# A minibinder against the Acetobacter host attachment protein

The surface that this binder covers on the Acetobacter host attachment protein is formed mainly by a strand, the loop that follows it and one face of a helix. The binder is a helical protein of 90 residues. All structures and outcomes are computed, and none is confirmed by experiment.

Target sequence: MPNSFDGQVIYIVADGGKARILQHKDGHMHEVSHFAAAEIAGSSDNGRGDFSVADHHKQEFGKRVATWMNDQLHGGSKPDGFVLAAPAKVLHVIREHLAKPTQAKLIKSIDKDLINIPVADLVSHFDIPETGWKTA

Starting binder: GPLTAEELRRERDRLLLEVLERLARDPRLSPKVREFGRKYARTLNDPEVYFVFEALERNPEVARWLKEMPGYEERRRRIEEAYRRLGYIQ

Folding the sequences together gives this model.
Amino acid sequence: MPNSFDGQVIYIVADGGKARILQHKDGHMHEVSHFAAAEIAGSSDNGRGDFSVADHHKQEFGKRVATWMNDQLHGGSKPDGFVLAAPAKVLHVIREHLAKPTQAKLIKSIDKDLINIPVADLVSHFDIPETGWKTA
Amino acid sequence: GPLTAEELRRERDRLLLEVLERLARDPRLSPKVREFGRKYARTLNDPEVYFVFEALERNPEVARWLKEMPGYEERRRRIEEAYRRLGYIQ
Repeated sequence: MPNSFDGQVIYIVADGGKARILQHKDGHMHEVSHFAAAEIAGSSDNGRGDFSVADHHKQEFGKRVATWMNDQLHGGSKPDGFVLAAPAKVLHVIREHLAKPTQAKLIKSIDKDLINIPVADLVSHFDIPETGWKTA
Repeated sequence: GPLTAEELRRERDRLLLEVLERLARDPRLSPKVREFGRKYARTLNDPEVYFVFEALERNPEVARWLKEMPGYEERRRRIEEAYRRLGYIQ
């Protein structure tokens, strides 16, 4: 049974407006990409802030993170799994919008806001097994 | 025929770049829309593509402008159908 470790598992740290994409290799975490919500000033809402508008933006961001994760399963180098850390509301939205094959590859969900944790300190938050993750 | 995943990525990226370049150069559009076009036409990366389409279509000025772009609606519909067929969105 193959263990998936170092470069075959995608680590995602997200909040309601930013995401960091990372890989773990040889005991070290490496950030390979990051992105944030895109917006043109004066888009829908006209900058009038209320609570329902802010929640809608967080829901839309979470849906796009999920869409990106779903797309990763159609590339030439498919991940063996995902590890996802996000605050509860964002985590729920992402998980709700994962396709079934992507849900099957979600190894671990961590209900924590880790977006500002330095890369060097992130590895301990994931509790990565020394033998690697066991994936299908 | 339906787009493969590889064809989807190429057509998605090509359409988005065509839109962003046109936005950047159209004097009828507001300065902020042109600035957005310039920014993302030069530095678009794969994760951002999922947010840039949404931002463009959510902006009322750009949404109206896109209705006038020849072929945009048909190409965007084809991409979205491929997303659903491939399971990227529900």

Edits are always to the binder. Each variant is built on and compared with the reference, the best design up to that point.

Variant 1. Y50→L and V52→Q fall in helix 3. Y50 lies against target T67, W68 and D71 and hydrogen-bonds to D71, while V52 grazes target A38. With these edits in place, the binder is predicted to bind worse. No reliable pose emerges. Leucine cannot make tyrosine's hydrogen bond, a possible cause, although either edit could be responsible.

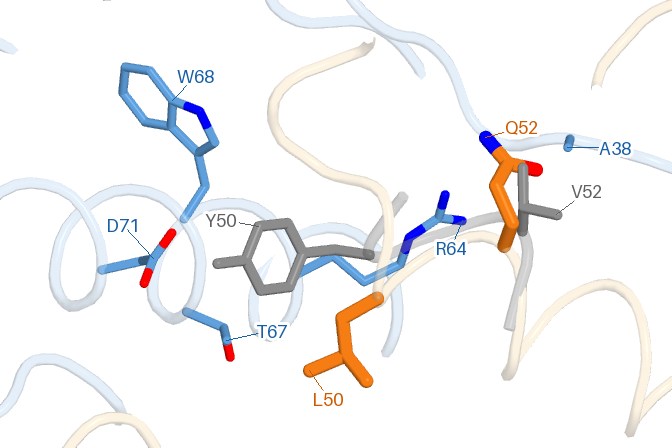
Y50→L and V52→Q near target A38, T67, W68 and D71, with old side chains in gray, new ones in orange and target residues in blue. These views use one predicted model apiece and draw its polar contacts as dashes; the text goes by what most predictions agree on, which may be fewer bonds.

Variant 2. D13→R changes a helix 1 residue with no lasting target contact, and P47→I a loop residue resting on target F35 and W68. The predicted verdict is stabilizing for binding, and this becomes the reference. R13 makes no lasting contact either, and I47 keeps proline's partners. Isoleucine may fit the aromatic patch better, but the contacts do not show which edit helps.

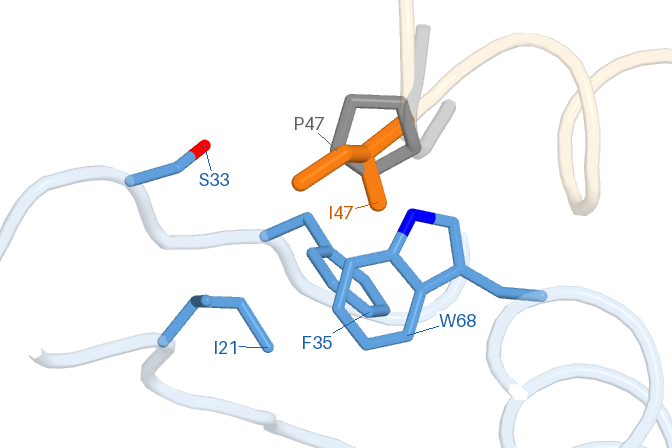
P47→I beside target F35 and W68.

Variant 3. F36→Q replaces a helix 2 ring that covers target A38, E39 and I40. Y88→R replaces a ring in the C-terminal tail that touches target N70, D71 and H74, hydrogen-bonding to D71 and, through its backbone, to N70. Prediction places the pair far below the reference. The binder cannot be placed with confidence, perhaps because both ends of the interface lose aromatic packing at once.

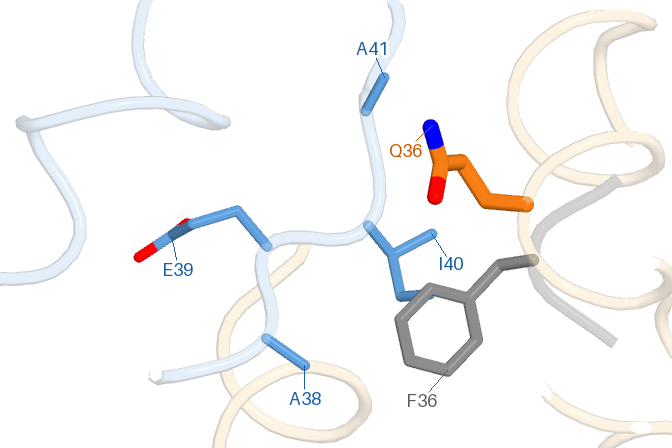
F36→Q beside target A38, E39 and I40.

Variant 4. E54→D shortens a helix 3 acid that forms a salt bridge with target R64 but also presses against the like-charged target E60. The binder is now expected to bind better, and the edit is carried forward. D54 keeps the salt bridge and remains near E60 without packing against it. The shorter side chain probably preserves the attraction while easing the repulsion.

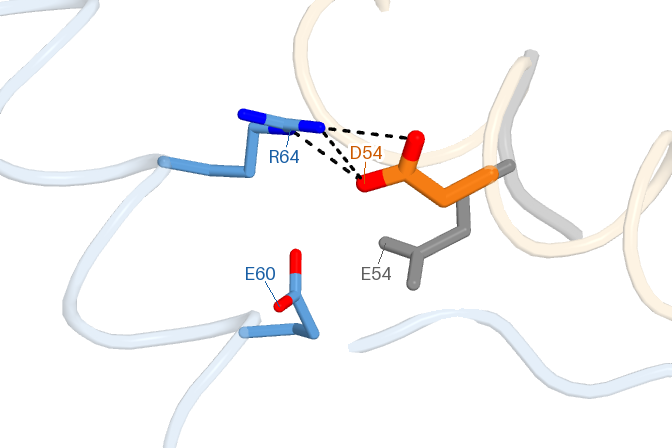
E54→D with target E60 and R64.

Variant 5. Y40→R alters a helix 2 residue lying on target A38. R58→Y alters a helix 3 residue that touches target H57 and hydrogen-bonds to the backbone of target A38. The computed effect is destabilizing. R40 forms a salt bridge with target E39 and Y58 meets target A37 and A41, but the pose shifts. Binder F36 and A55 leave target A38, and binder I47 leaves target F35. The new salt bridge apparently does not repay the lost packing.

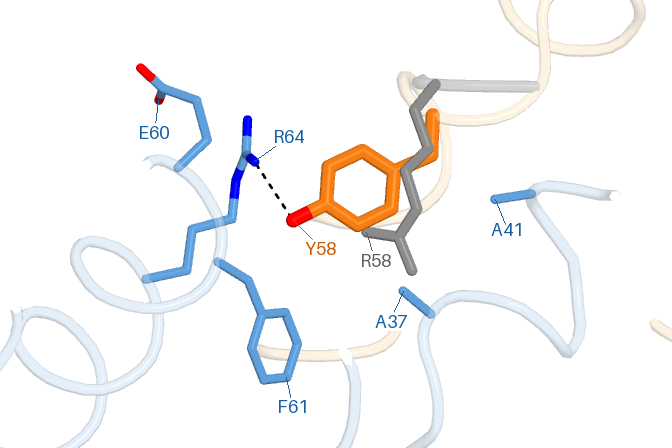
R58→Y near target A37, A41 and E60, with the old binder laid onto the new pose.

Variant 6. F36→Y adds a hydroxyl to the ring covering target A38, E39 and I40, and I47→P restores proline at the position touching target F35 and W68. The pair is computed to fall far below the reference. Y36 keeps its packing and hydrogen-bonds to the backbone of target A38, while binder R58 loses its bond to that backbone. P47 touches only F35. Losing target W68 may matter, though the two edits cannot be separated.

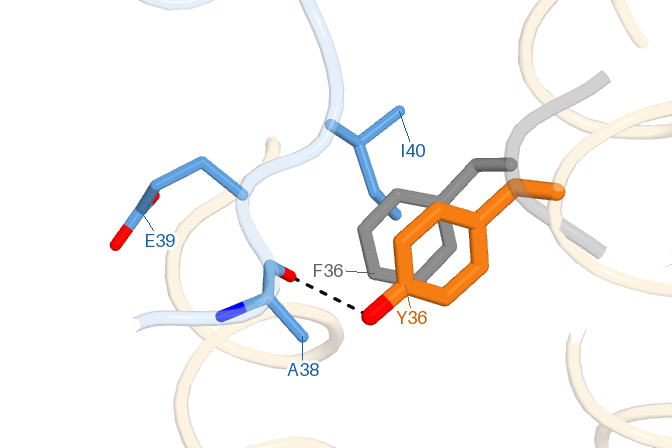
F36→Y beside target A38, E39 and I40.

Variant 7. F36→Q, now alone, again removes the ring over target A38, E39 and I40. Binding is predicted to weaken. Q36 touches target I40 and A41 and hydrogen-bonds to the A41 backbone, while binder Y40 and L56 also reach target I40. These contacts seem a poor substitute for a nonpolar ring across the loop. The loss is milder than in variant 3, hinting that Y88→R added harm there, although the references differ.

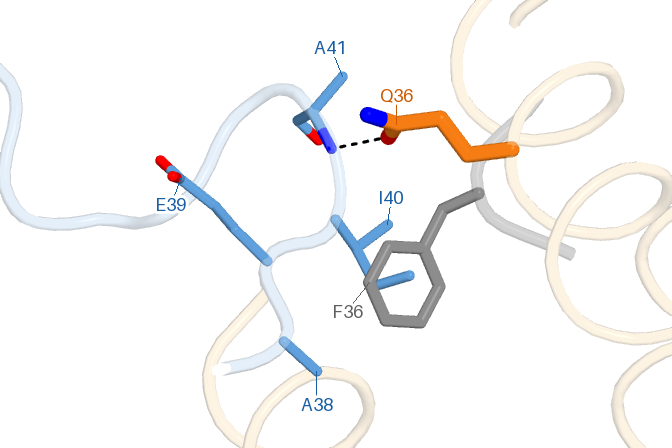
F36→Q with target A38, E39, I40 and A41.

Variant 8. L86→S changes a helix 5 residue that contacts target H74 by packing and by a backbone hydrogen bond. Y88→H changes the tail ring set against target N70, D71 and H74. The predicted verdict is strongly destabilizing, and no dependable pose is found. Both replacements are smaller and more polar, so they probably cover this end of the target helix less well.

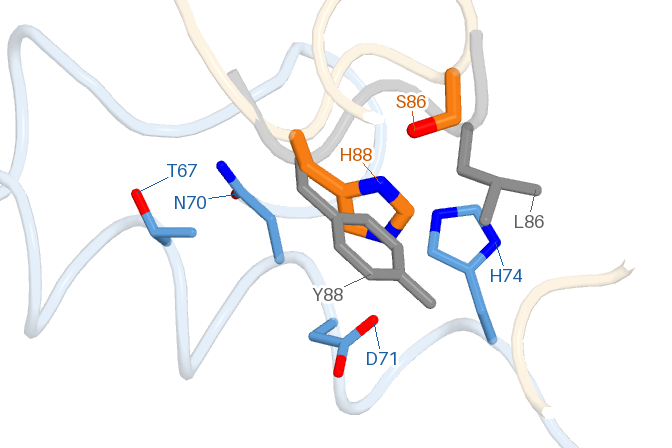
L86→S and Y88→H near target N70, D71 and H74.

Variant 9. R12→M in helix 1 and D54→M in helix 3 replace the salt-bridge partners of target D71 and R64, respectively. Prediction puts the variant far beneath the reference, with its placement uncertain. Methionine can pair with neither charge. Any relief of repulsion from target E60 seems to be outweighed by the lost bridges.

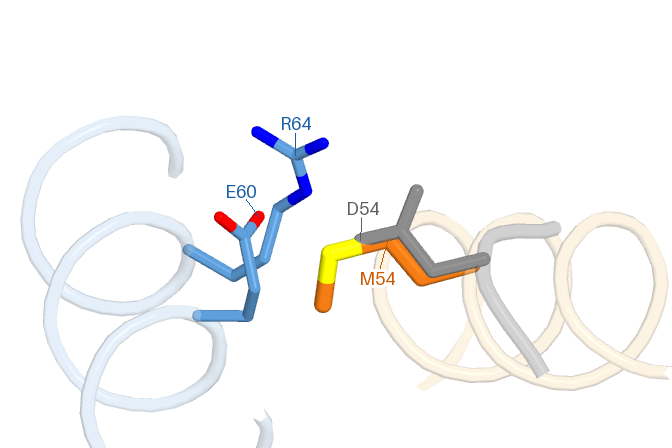
D54→M near target E60 and R64, with the variant laid onto the earlier design's pose.

Variant 10. N59→D puts a charge on a loop residue that leans on target I40. The binder is expected to bind about as well as before, and the reference stands. D59 keeps that contact and hydrogen-bonds to target S43. Binder R58 loses its bond to the target A38 backbone and binder Y88 its packing against target N70, so gains and losses may cancel.

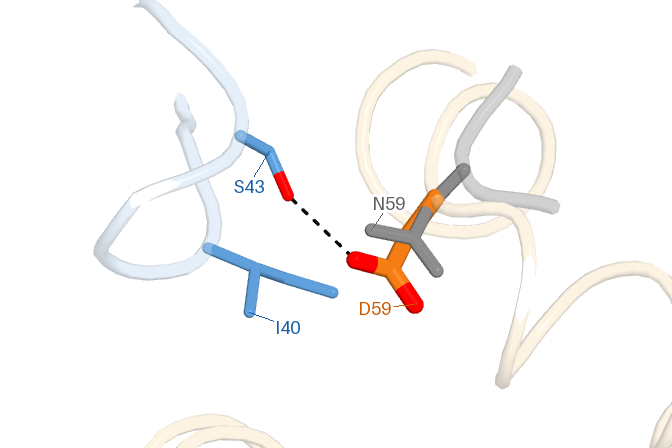
N59→D with target I40 and S43.

Variant 11. F51→Y and L56→F enlarge two helix 3 residues. F51 sits among target F35, F61 and R64, and L56 only brushes target I40. The computed effect on binding is strongly unfavorable. Y51 keeps F61 and R64 but trades F35 for target A37 and A38, while F56 finds no stable partner. The hydroxyl may be hard to accommodate, though the bulk at binder position 56 could also be at fault.

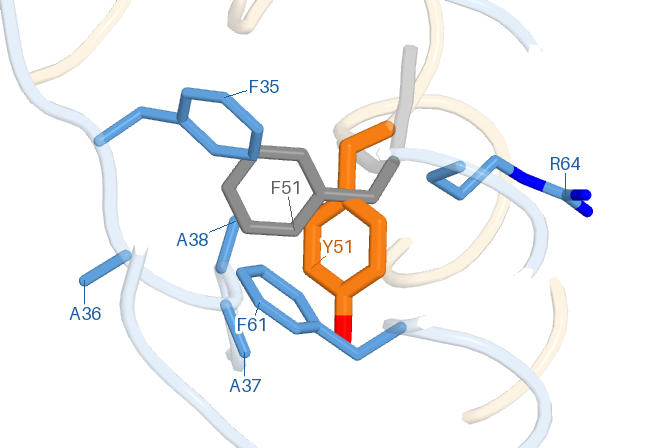
F51→Y among target F35, A37, A38, F61 and R64.

Variant 12. F51→M replaces the ring among target F35, F61 and R64. R58→D reverses the charge of the residue that touches target H57 and bonds to the target A38 backbone. Prediction ranks the pair below the reference. M51 retains the ring's partners, whereas D58 loses hold of the target. That makes R58→D the likelier cause, especially with the acidic target E60 nearby.

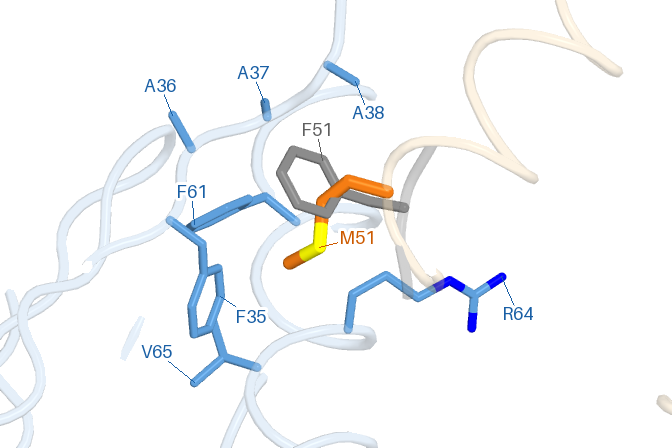
F51→M among target F35, F61 and R64.

Variant 13. D46→N neutralizes a loop residue with no lasting target contact, and F51→S removes the ring from among target F35, F61 and R64. With both in place, the binder is predicted to bind better, and it becomes the reference. N46 touches target H34, and binder N46 and E48 both form backbone-to-backbone hydrogen bonds with target A36. E48 also meets target F35 and R64. S51 touches target A37 and R64 and bonds to the target A38 backbone. Meanwhile binder I47 leaves target F35 and W68, and binder Y50 leaves target T67. The small serine may let the two backbones approach, but neither edit is tested alone.

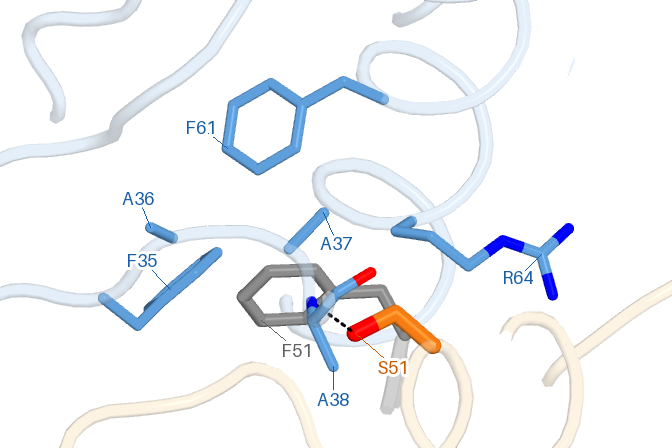
F51→S with target F35, A36, A37, A38 and R64.

Variant 14. N46→D restores the acid at the loop position that touches target H34 and pairs with the target A36 backbone. I47→T changes its neighbor, which now rests on target A38. The predicted verdict is strongly destabilizing, and no convincing pose remains. Added charge or lost nonpolar surface could each unsettle this closely fitted loop.

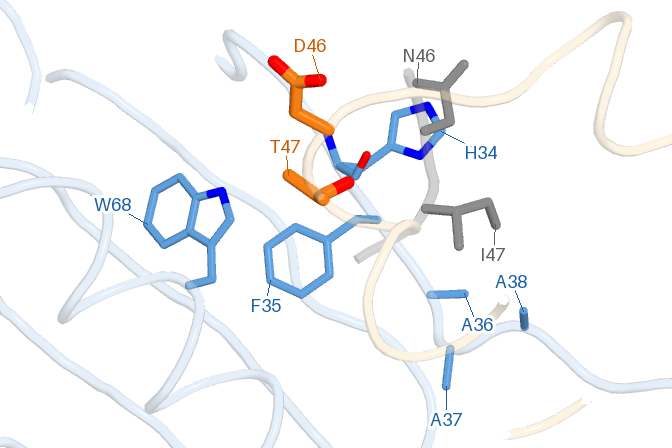
N46→D and I47→T near target H34, A36 and A38, with the variant laid onto the earlier design's pose.

Variant 15. I89→M changes a tail residue lying against target T67. This single edit is computed to fall far below the reference. M89 makes no lasting contact, and the effect spreads: binder E48 loses target A36 and R64, binder S51 loses target A37, and binder I47 returns to target F35 and W68. The branched, less flexible isoleucine appears to steady the whole arrangement.

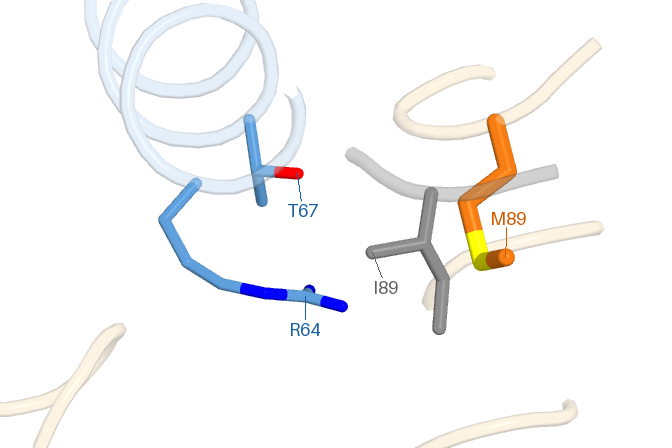
I89→M near target R64 and T67.

Variant 16. S51→E replaces the serine that touches target A37 and R64 and bonds to the target A38 backbone. R58→S shortens a residue that now only skims target E60. Much weaker binding is predicted. E51 touches target A36, A37, F61 and R64 but lacks serine's hydrogen bond, and S58 has no stable partner. Binder E48 also loses its backbone pairing with target A36, suggesting that the longer, charged side chain at 51 holds the chains apart.

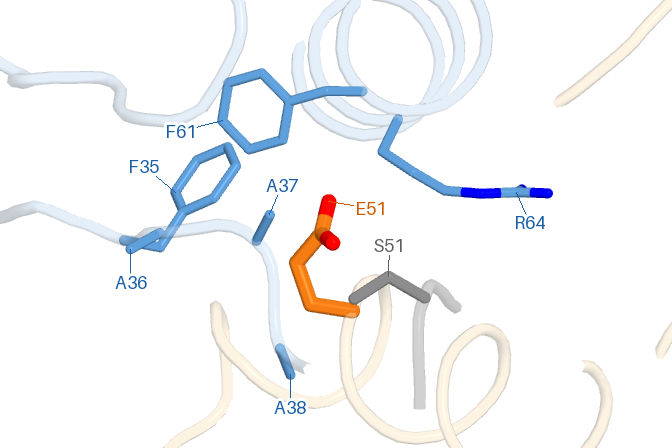
S51→E among target A36, A37, A38, F61 and R64.

Variant 17. Y40→E replaces a ring that lies on target A38 and hydrogen-bonds to the target E39 backbone. L86→F enlarges the residue against target H74. The modelled effect on binding is severely unfavorable. F86 still touches H74 but lacks the backbone hydrogen bond, and E40 disengages. The pose shifts, and binder E48 loses target A36 and R64. An acid probably suits the neighborhood of target E39 poorly, though F86 may share the blame.

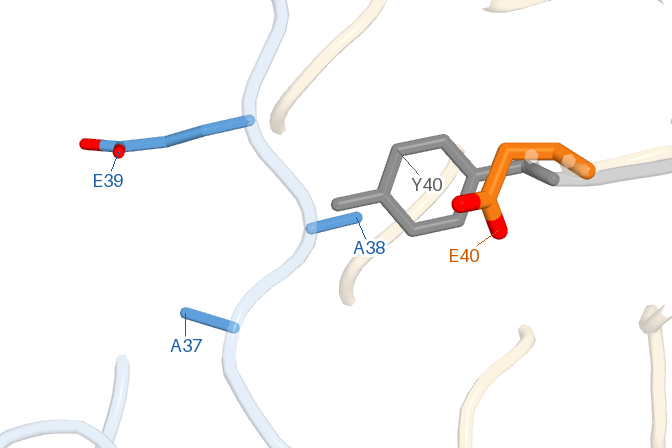
Y40→E near target A37, A38 and E39.

Variant 18. I47→T and I89→F replace the isoleucines resting on target A38 and T67, respectively. Prediction places the variant far below the reference, without a trustworthy pose. Both positions also figure in earlier large losses, consistent with a preference for branched nonpolar side chains, but neither edit is isolated here.

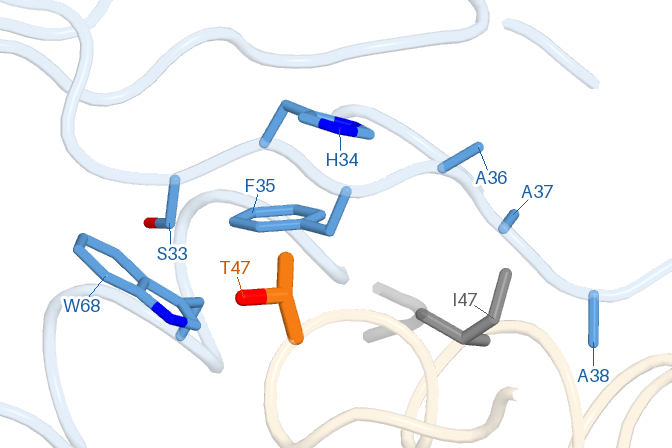
I47→T near target F35, A36 and A38, with the variant laid onto the earlier design's pose.

Variant 19. V49→P changes a residue at the start of helix 3 with no lasting target contact, and N59→D again changes the loop residue on target I40. The binder is predicted to bind better, and both edits are kept. P49 stays clear of the target and D59 remains on I40. Binder I47 gains target A36, and binder K32 moves from target A41 to I40. Proline may stiffen the start of the helix beside the binding loop. N59→D was neutral alone, which points toward V49→P, but that test used an earlier reference.

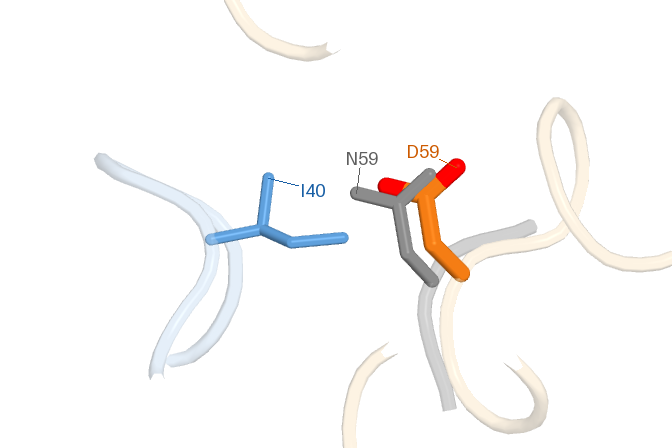
N59→D beside target I40.

Variant 19 is the best design overall, carrying D13→R, D46→N, P47→I, V49→P, F51→S, E54→D and N59→D. Its interface is modelled with confidence, and it is predicted to bind far better than the starting design.

Final binder: GPLTAEELRRERRRLLLEVLERLARDPRLSPKVREFGRKYARTLNNIEPYSVFDALERDPEVARWLKEMPGYEERRRRIEEAYRRLGYIQ

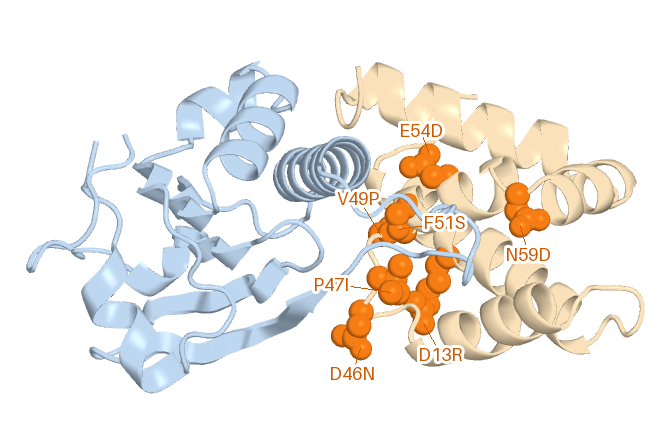
The final complex, with the target in pale blue, the binder in pale orange and side chains that differ from the start as orange spheres.

Along the target's strand and loop, from H34 to I40, the predictions favor close backbone contact under nonpolar cover. Binder N46 and E48 pair with the backbone of target A36, a small serine at binder position 51 bonds to that of target A38, and binder F36, Y40 and I47 cover the loop. Along the target helix, they favor a short acid at binder position 54 for target R64, isoleucine at 89 for target T67, and binder L86 and Y88 around target N70, D71 and H74, with binder R9 and R12 pairing with D71.

The predictions disfavor glutamine at binder position 36, methionine at 89 and a longer acid at 54, close to target E60. On the weaker evidence of paired edits, they also argue against polar replacements at binder positions 40, 47 and 88, a long charged side chain at 51, and removal of the charges facing target R64 and D71.